# Mutating a nanobody against a Streptomyces nitroreductase

The target is a deazaflavin-dependent nitroreductase from Streptomyces.

Target sequence: MAGVLRRDLLLTTRGRKSGLLRRAALAYVRDEDAYVLTASNAGADRHPVWYLNMLATPEVTLQVGAATFPATARPATEAESARLWPEVVAAMPSYAAYRTATTREIPLVLVTPTGRAS

Starting nanobody, numbered sequentially along the chain: EVQLVESGGGLVQPGGSLRLSCAASGRTDIINVMAWYRQAPGKGRELVAGIFSTGVTKYADSVKGRFTISRDNAKNTLYLQMNSLRPEDTAVYYCAATTIPIGFFLPLKAEYFLYWGQGTLVTVSS

Predicted starting complex, target first:
């Protein structure tokens, strides 16, 4: 589907069971310094593994284009989610229908850089 | 750690059907997305269809309604049923897989796919 925003990043989290680094390709929108990710799971009625990993180990790595940098991740608060969901839907309009069709609340995740790109 | 082998290509008349298979071996338990790509002579490689480990599918607009992607998890085999074939479907078809979860609304970019088969040729004669 063609959308207004097709920006992606690679998120690296530490596997909560294995301890190994895991990567995921995710769409994002920006909120000041943060990258806002949507913890959807392609229609599944459970959280994606990367979300569970970042809950256990919030220190993550982002790759945006050629730049790779450390970051810290956390779930958005209820107030942040209310403010940000309209912006997520504006960038990715299919999320409006997707949210109403699923029984799972979809968390938003704020990922904020903590160091310089390498 | 994942090997992919395609089969089922061949010569078919316009309007005909073919079913492609892709046998996966190795660490197939960690595959998140499988897909079919194709490359016509003198053109770039393009997505045909993809299937997520959740069962959700995506199709290129040019093949919607004619092609069906499916996966048999017990056999670790990906299929592409191609109906109502046209001369423009002539291409080498590649099976691809990745262990990286891909966000639901991202296009399935070829660069996300880590494992590729050798390809199987489909020729639709005019």
């Amino acid at each position: 589907m063609a959308g207004v925003l097709r920006r992606d990043l690679l998120l690296t989290t530490r596997g909560r069971k294995s301890g190994l680094l895991r990567r995921a390709a995710l769409a994002y929108v920006r909120d000041e310094d943060a990258y806002v990710l949507t913890a959807s799971n392609a229609g599944a009625d459970r959280h994606p593994v990367w979300y569970l990993n970042m809950l256990a180990t919030p220190e993550v790595t982002l790759q945006v284009g050629a730049a790779t940098f450390p970051a810290t991740a956390r779930p958005a608060t209820e107030a942040e989610s209310a403010r940000l969901w309209p912006e997520v839907v504006a960038a990715m309009p299919s999320y409006a229908a997707y949210r109403t069709a699923t029984t799972r609340e979809i968390p938003l995740v704020l990922v904020t850089p903590t160091g310089r790109a390498s | 750690e994942v090997q992919l082998v395609e089969s089922g290509g061949g010569l078919v008349q316009p309007g005909g059907s073919l079913r492609l298979s892709c046998a996966a071996s190795g660490r197939t338990d960690i595959i998140n997305v499988m897909a079919w790509y194709r490359q016509a002579p003198g053109k770039g490689r393009e997505l045909v269809a993809g299937i997520f480990s959740t069962g959700v599918t995506k199709y290129a607009d040019s093949v919607k309604g004619r092609f069906t992607i499916s996966r048999d998890n017990a056999k670790n085999t990906l299929y592409l049923q191609m109906n109502s074939l046209r001369p423009e479907d002539t291409a080498v078809y590649y099976c691809a897989a990745t262990t990286i979860p891909i966000g639901f609304f991202l296009p399935l970019k070829a660069e996300y796919f880590l494992y590729w088969g050798q390809g199987t040729l489909v020729t639709v004669s005019s």

Every structure and binding outcome here comes from prediction, not measurement.

Round 1. Consider V56Q, which is predicted to leave binding about where it is. The mutation replaces a small hydrophobic side chain in the nanobody's CDR2 loop with a longer, polar one. Neither version has a reliable placement on the target, so there are no contacts to compare. The starting design stays.

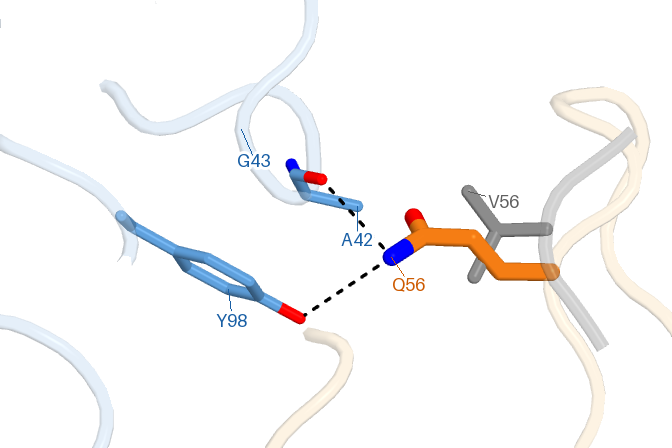
V56Q with target residues A42, G43 and Y98, showing the old side chain in gray, the new one in orange and the target's residues in blue. The close-ups each come from a single predicted structure, whose polar contacts are dashed; the text goes by what most predictions agree on, which may be fewer bonds.

Round 2. Next is Y112N, in CDR3. Predicted verdict: a loss. An aromatic ring gives way to a short amide, which may remove useful packing surface, though both models are too uncertain to show it. Y112 stays.

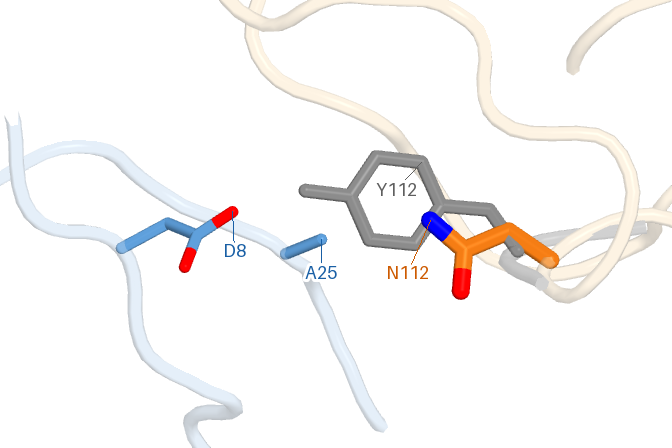
Y112N with target residues D8 and A25.

Round 3. Binding-wise, the I102V variant is predicted to be essentially unchanged. This CDR3 side chain loses one carbon and remains branched and hydrophobic. The nanobody still has no settled position, and the mutation is set aside.

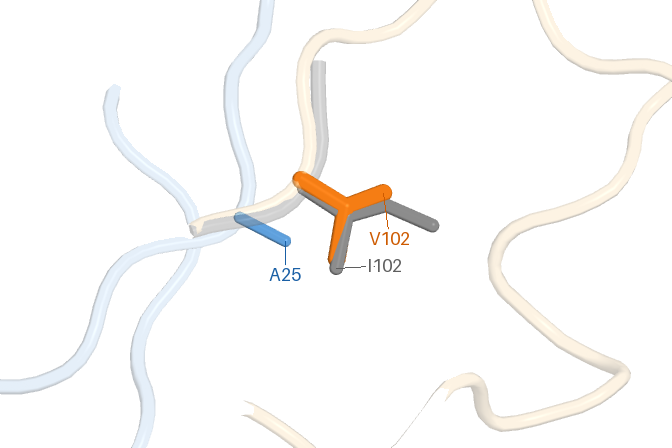
I102V with target residue A25.

Round 4. In silico, V56H should make little difference to affinity. Again there is no dependable interface to inspect, but similar results for valine, glutamine and histidine suggest that position 56 matters little in this design. Valine stays.

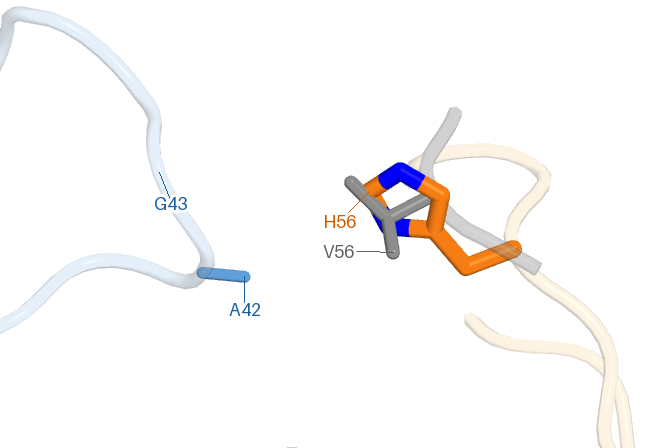
V56H with target residues A42 and G43.

Round 5. Consider F105R, which is expected to weaken binding. It puts a flexible, positively charged side chain in place of a hydrophobic CDR3 ring. The position may prefer a nonpolar residue, although no trustworthy structure backs that reading. The starting sequence remains the best design so far.

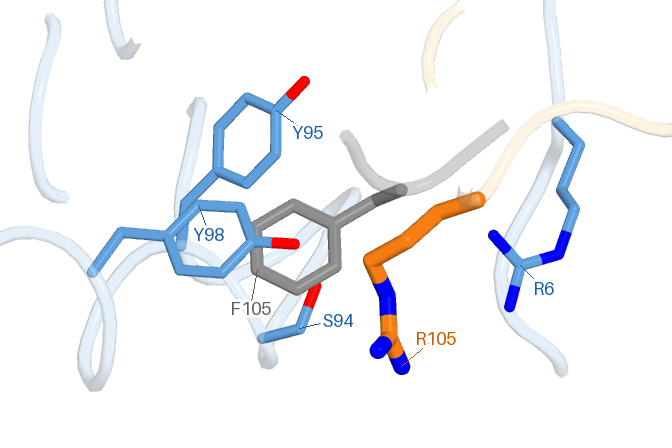
F105R with target residues R6, S94, Y95 and Y98.

Round 6. The mutation is G103S, and the computed verdict is a gain. The nanobody now has a well-defined placement, in which S103 of CDR3 makes a backbone-to-backbone hydrogen bond with target A25 and rests against target L26. Serine is less flexible than glycine, so it may help hold the loop alongside this target strand. G103S is carried forward.

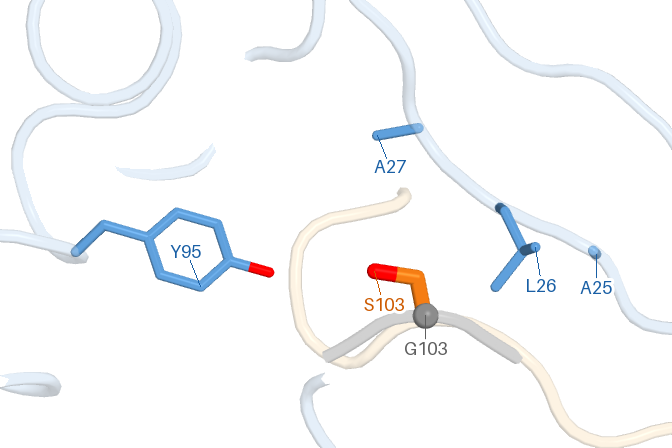
G103S with target residues A25, L26, A27 and Y95.

Round 7. For predicted binding, the K109R variant is level with the best design so far. Both side chains form a salt bridge with target D8. Arginine also touches target R6, bringing two positive charges close, while nanobody E111 gains a salt bridge to that same R6. These effects may cancel, and K109 stays.

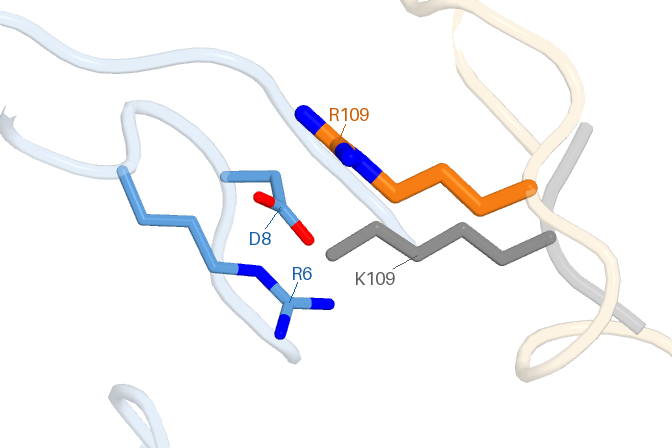
K109R with target residues R6 and D8.

Round 8. In silico, F105W should lower affinity. The phenylalanine lies against S94 and Y95 on a target helix, whereas with tryptophan the nanobody can no longer be placed reliably. Being aromatic is apparently not enough, and the larger ring may fit poorly. The mutation is dropped.

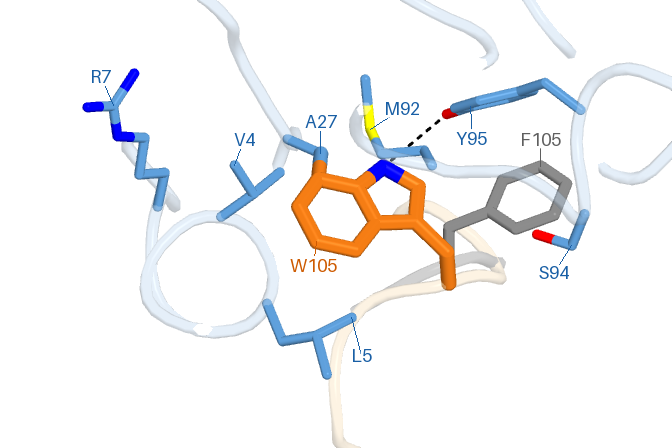
F105W with target residues including M92, S94 and Y95.

Round 9. Consider I100E, which is predicted to weaken binding sharply. I100, in CDR3, leans on target R23, so a negative charge might look like a natural partner. Yet the glutamate variant has no clear binding position. The isoleucine probably supplies nonpolar packing that glutamate cannot replace, and it stays.

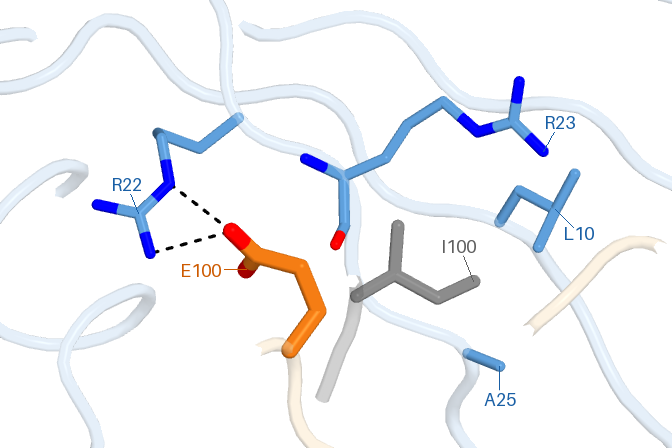
I100E with target residues L10, R22, R23 and A25.

Round 10. Next is L106H. Predicted verdict: a large loss. This CDR3 leucine nestles against target D8, A25, L26 and A27, and with histidine the modelled complex becomes uncertain. A flat, polar ring seems a poor match for this mostly nonpolar patch of strand. L106 is retained.

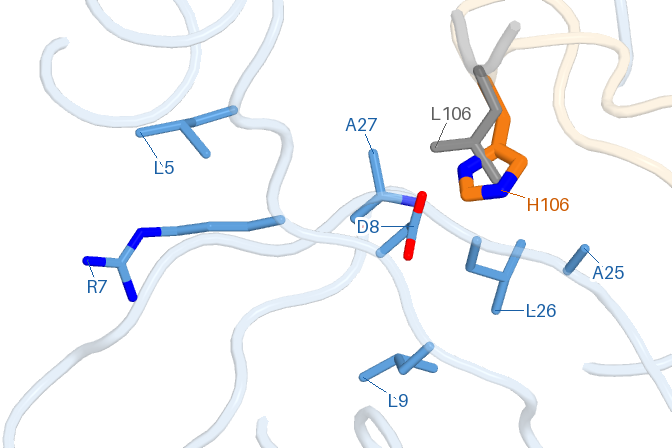
L106H with target residues including D8, A25, L26 and A27.

Round 11. Binding-wise, the P101E/F105P variant is predicted to be greatly improved. E101 keeps the proline's contact with target A24 and its backbone hydrogen bond with A25, and adds another with R23. It also reaches target P48, V49 and W50, hydrogen bonding to the backbone of the last two. These begin a helix, where exposed NH groups typically suit a carboxylate. At nanobody position 105, proline touches target M92, Y95 and Y98, where phenylalanine touched S94 and Y95. Elsewhere, nanobody I100 picks up target A25, and S103 gains a hydrogen bond to target Y95. The glutamate's contacts offer a plausible explanation, but this round cannot separate the two mutations. Both are carried forward.

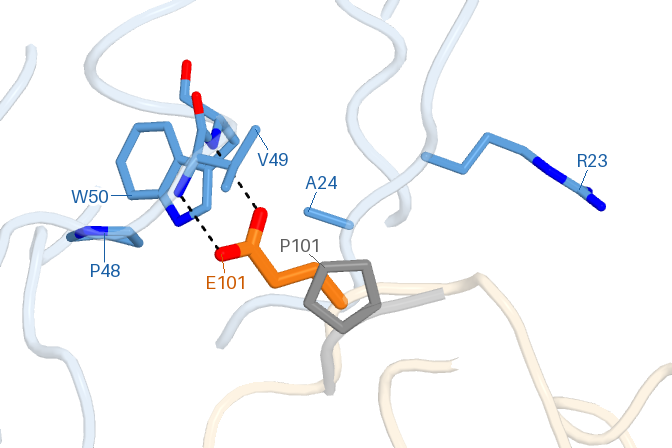
P101E with target residues R23, A24, P48, V49 and W50.

Round 12. In silico, I102W/L106I should lower affinity substantially. Both positions keep their target partners: A25 for residue 102, and D8 and A25 through A27 for residue 106. Between them, however, nanobody F104 loses target A42 and Y98, and P105 loses Y98 too, while nanobody Y112 gains target L10. Added bulk or altered branching may shift the loop, and either mutation could be responsible. Neither is kept.

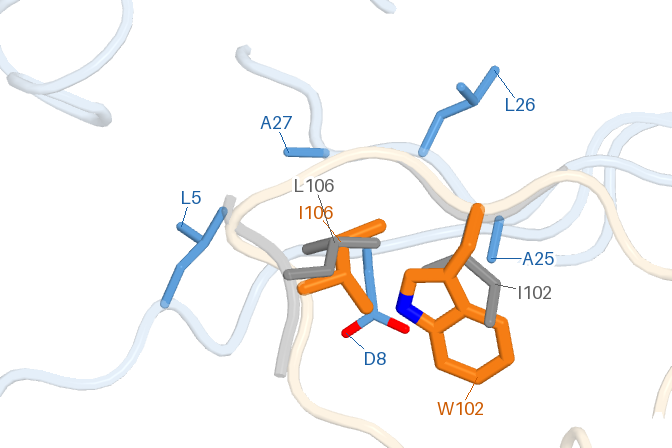
I102W/L106I with target residues L5, D8, A25, L26 and A27.

Round 13. Consider E101N/L106E, which is expected to make binding much weaker. N101 preserves the backbone pairing with target R23 and A25 but no longer reaches P48, V49 or W50. E106 gains a salt bridge with target R6 and a hydrogen bond to the A27 backbone, but leaves A25 and sits near the like charge of D8. Nanobody S103 also loses its bond to target Y95, while Y112 gains target L10. The lost helix contacts and the charge repulsion could both contribute. The pair is discarded.

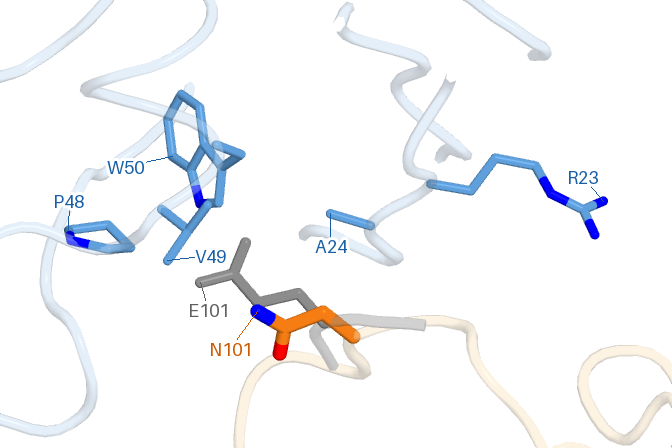
E101N with target residues R23, A24, P48, V49 and W50.

Round 14. For S103V/L106I, the computed verdict is a loss. V103 keeps the backbone bond with target A25 but has no hydroxyl to offer Y95, and I106 touches the same residues as leucine. Nearby packing shifts: nanobody E101, I102 and F104 lose target P48, A25 and Y98 respectively, while F104 gains target S94 and Y95, and Y112 gains target L10. L106I now appears in two unfavorable pairs, which casts suspicion on it without isolating its effect. Both mutations are dropped.

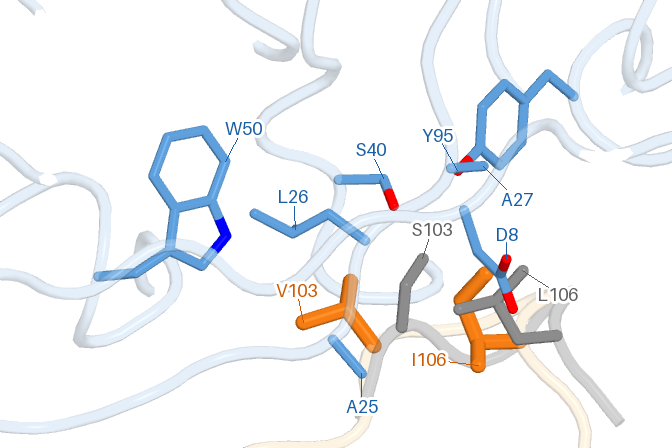
S103V/L106I with target residues including D8, A25, L26, A27 and Y95.

Round 15. In modelled binding, the Y112W variant is improved. Tyrosine hydrogen bonds to target D8 and touches A25, whereas tryptophan gives up that bond and lies against both residues. Together with the loss for asparagine in round 2, this suggests that a broad ring is worth more here than a polar contact. Y112W joins the best design so far.

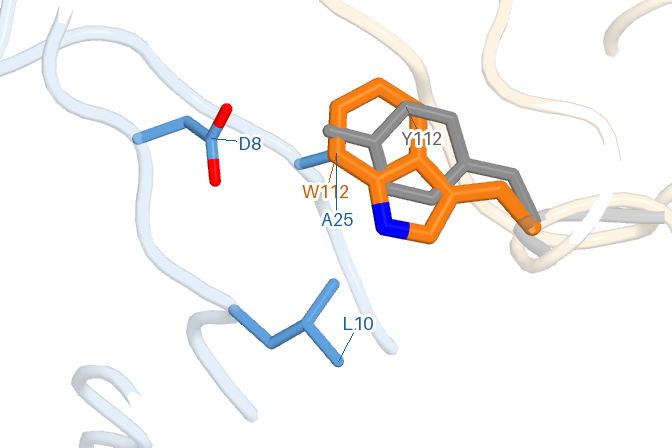
Y112W with target residues D8, L10 and A25.

Round 16. In silico, L106G should cut affinity steeply. Glycine holds none of the leucine's contacts with target D8, A25, L26 and A27. Nanobody F104 moves onto the last three, but E101 loses its packing against target W50, I102 leaves target A25, and S103 loses its backbone bond there. The leucine seems to position the surrounding loop as well as cover its own patch, and it stays.

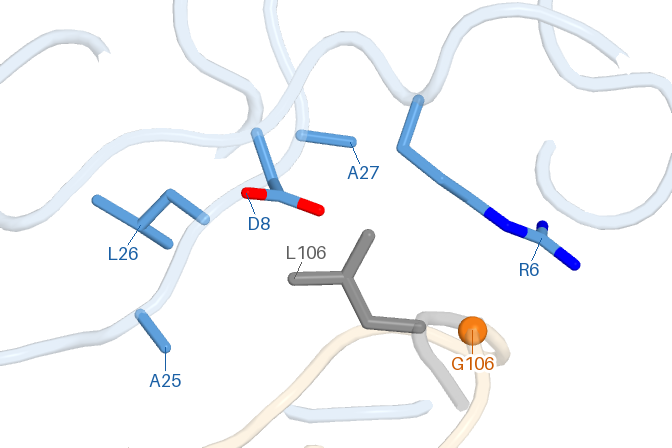
L106G with target residues R6, D8, A25, L26 and A27.

Round 17. Consider P105F, which is predicted to strengthen binding. The restored phenylalanine keeps the proline's contacts with target Y95 and Y98, gives up M92, and adds S40, A42 and S94. Its ring appears well sized to span the target's helix and neighboring loop. In CDR2, nanobody T54 now hydrogen bonds to the backbone of target A42 and touches G43, although S103 loses its bond to target Y95. The reversal also suggests that P101E drove the gain in round 11. P105F is kept.

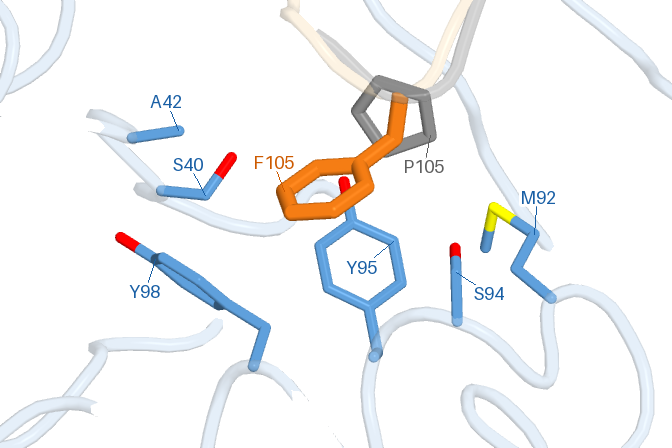
P105F with target residues S40, A42, M92, S94, Y95 and Y98.

Round 18. Next is P107N/L114Y, both in CDR3. Predicted verdict: neutral. Asparagine gives up the proline's contact with target R6, while residue 114 only grazes target R23 as either leucine or tyrosine. Both positions may be peripheral, though opposing effects could also cancel. The pair is not adopted.

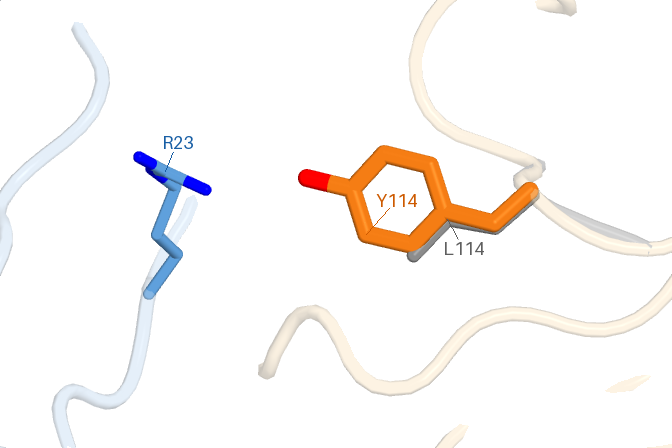
L114Y with target residue R23.

The best design overall comes from round 17. It differs from the start by P101E/G103S/Y112W, has a confidently modelled interface, and is predicted to bind far better.

Final sequence: EVQLVESGGGLVQPGGSLRLSCAASGRTDIINVMAWYRQAPGKGRELVAGIFSTGVTKYADSVKGRFTISRDNAKNTLYLQMNSLRPEDTAVYYCAATTIEISFFLPLKAEWFLYWGQGTLVTVSS

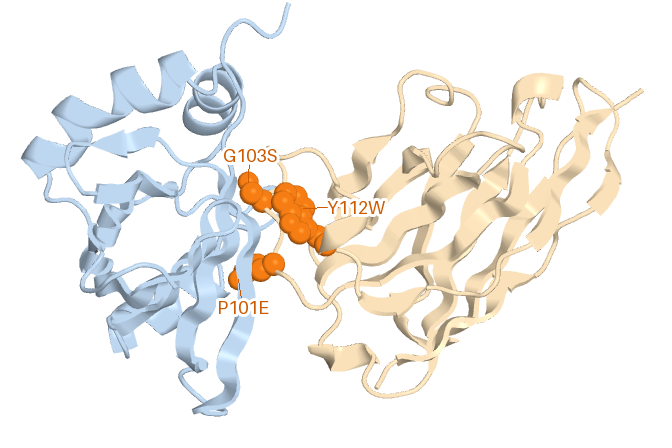
The final complex, with the target in pale blue, the nanobody in pale orange and the side chains that differ from the start as orange spheres.

The predictions favor a binder whose CDR3 pairs, backbone to backbone, with the target strand at R23 and A25. On the nanobody, that goes with glutamate at 101 to reach the backbone of target V49 and W50, and serine rather than glycine at 103. Hydrophobic side chains surround this pairing: I100 against target R23 through A25, F105 between target A42 and the helix bearing Y95 and Y98, L106 over target A25 through A27, and W112 against target D8 and A25. A positive residue at 109 pairs with target D8, and T54 adds a contact from CDR2.

The same predictions argue against glutamate at 100, histidine or glycine at 106, asparagine at 112, and arginine, tryptophan or proline in place of F105. E101N, I102W, S103V, L106I and L106E deserve caution too, although they appear only in pairs. Shape seems to count alongside chemistry: tryptophan is favored at 112, while position 105 prefers the smaller ring of phenylalanine.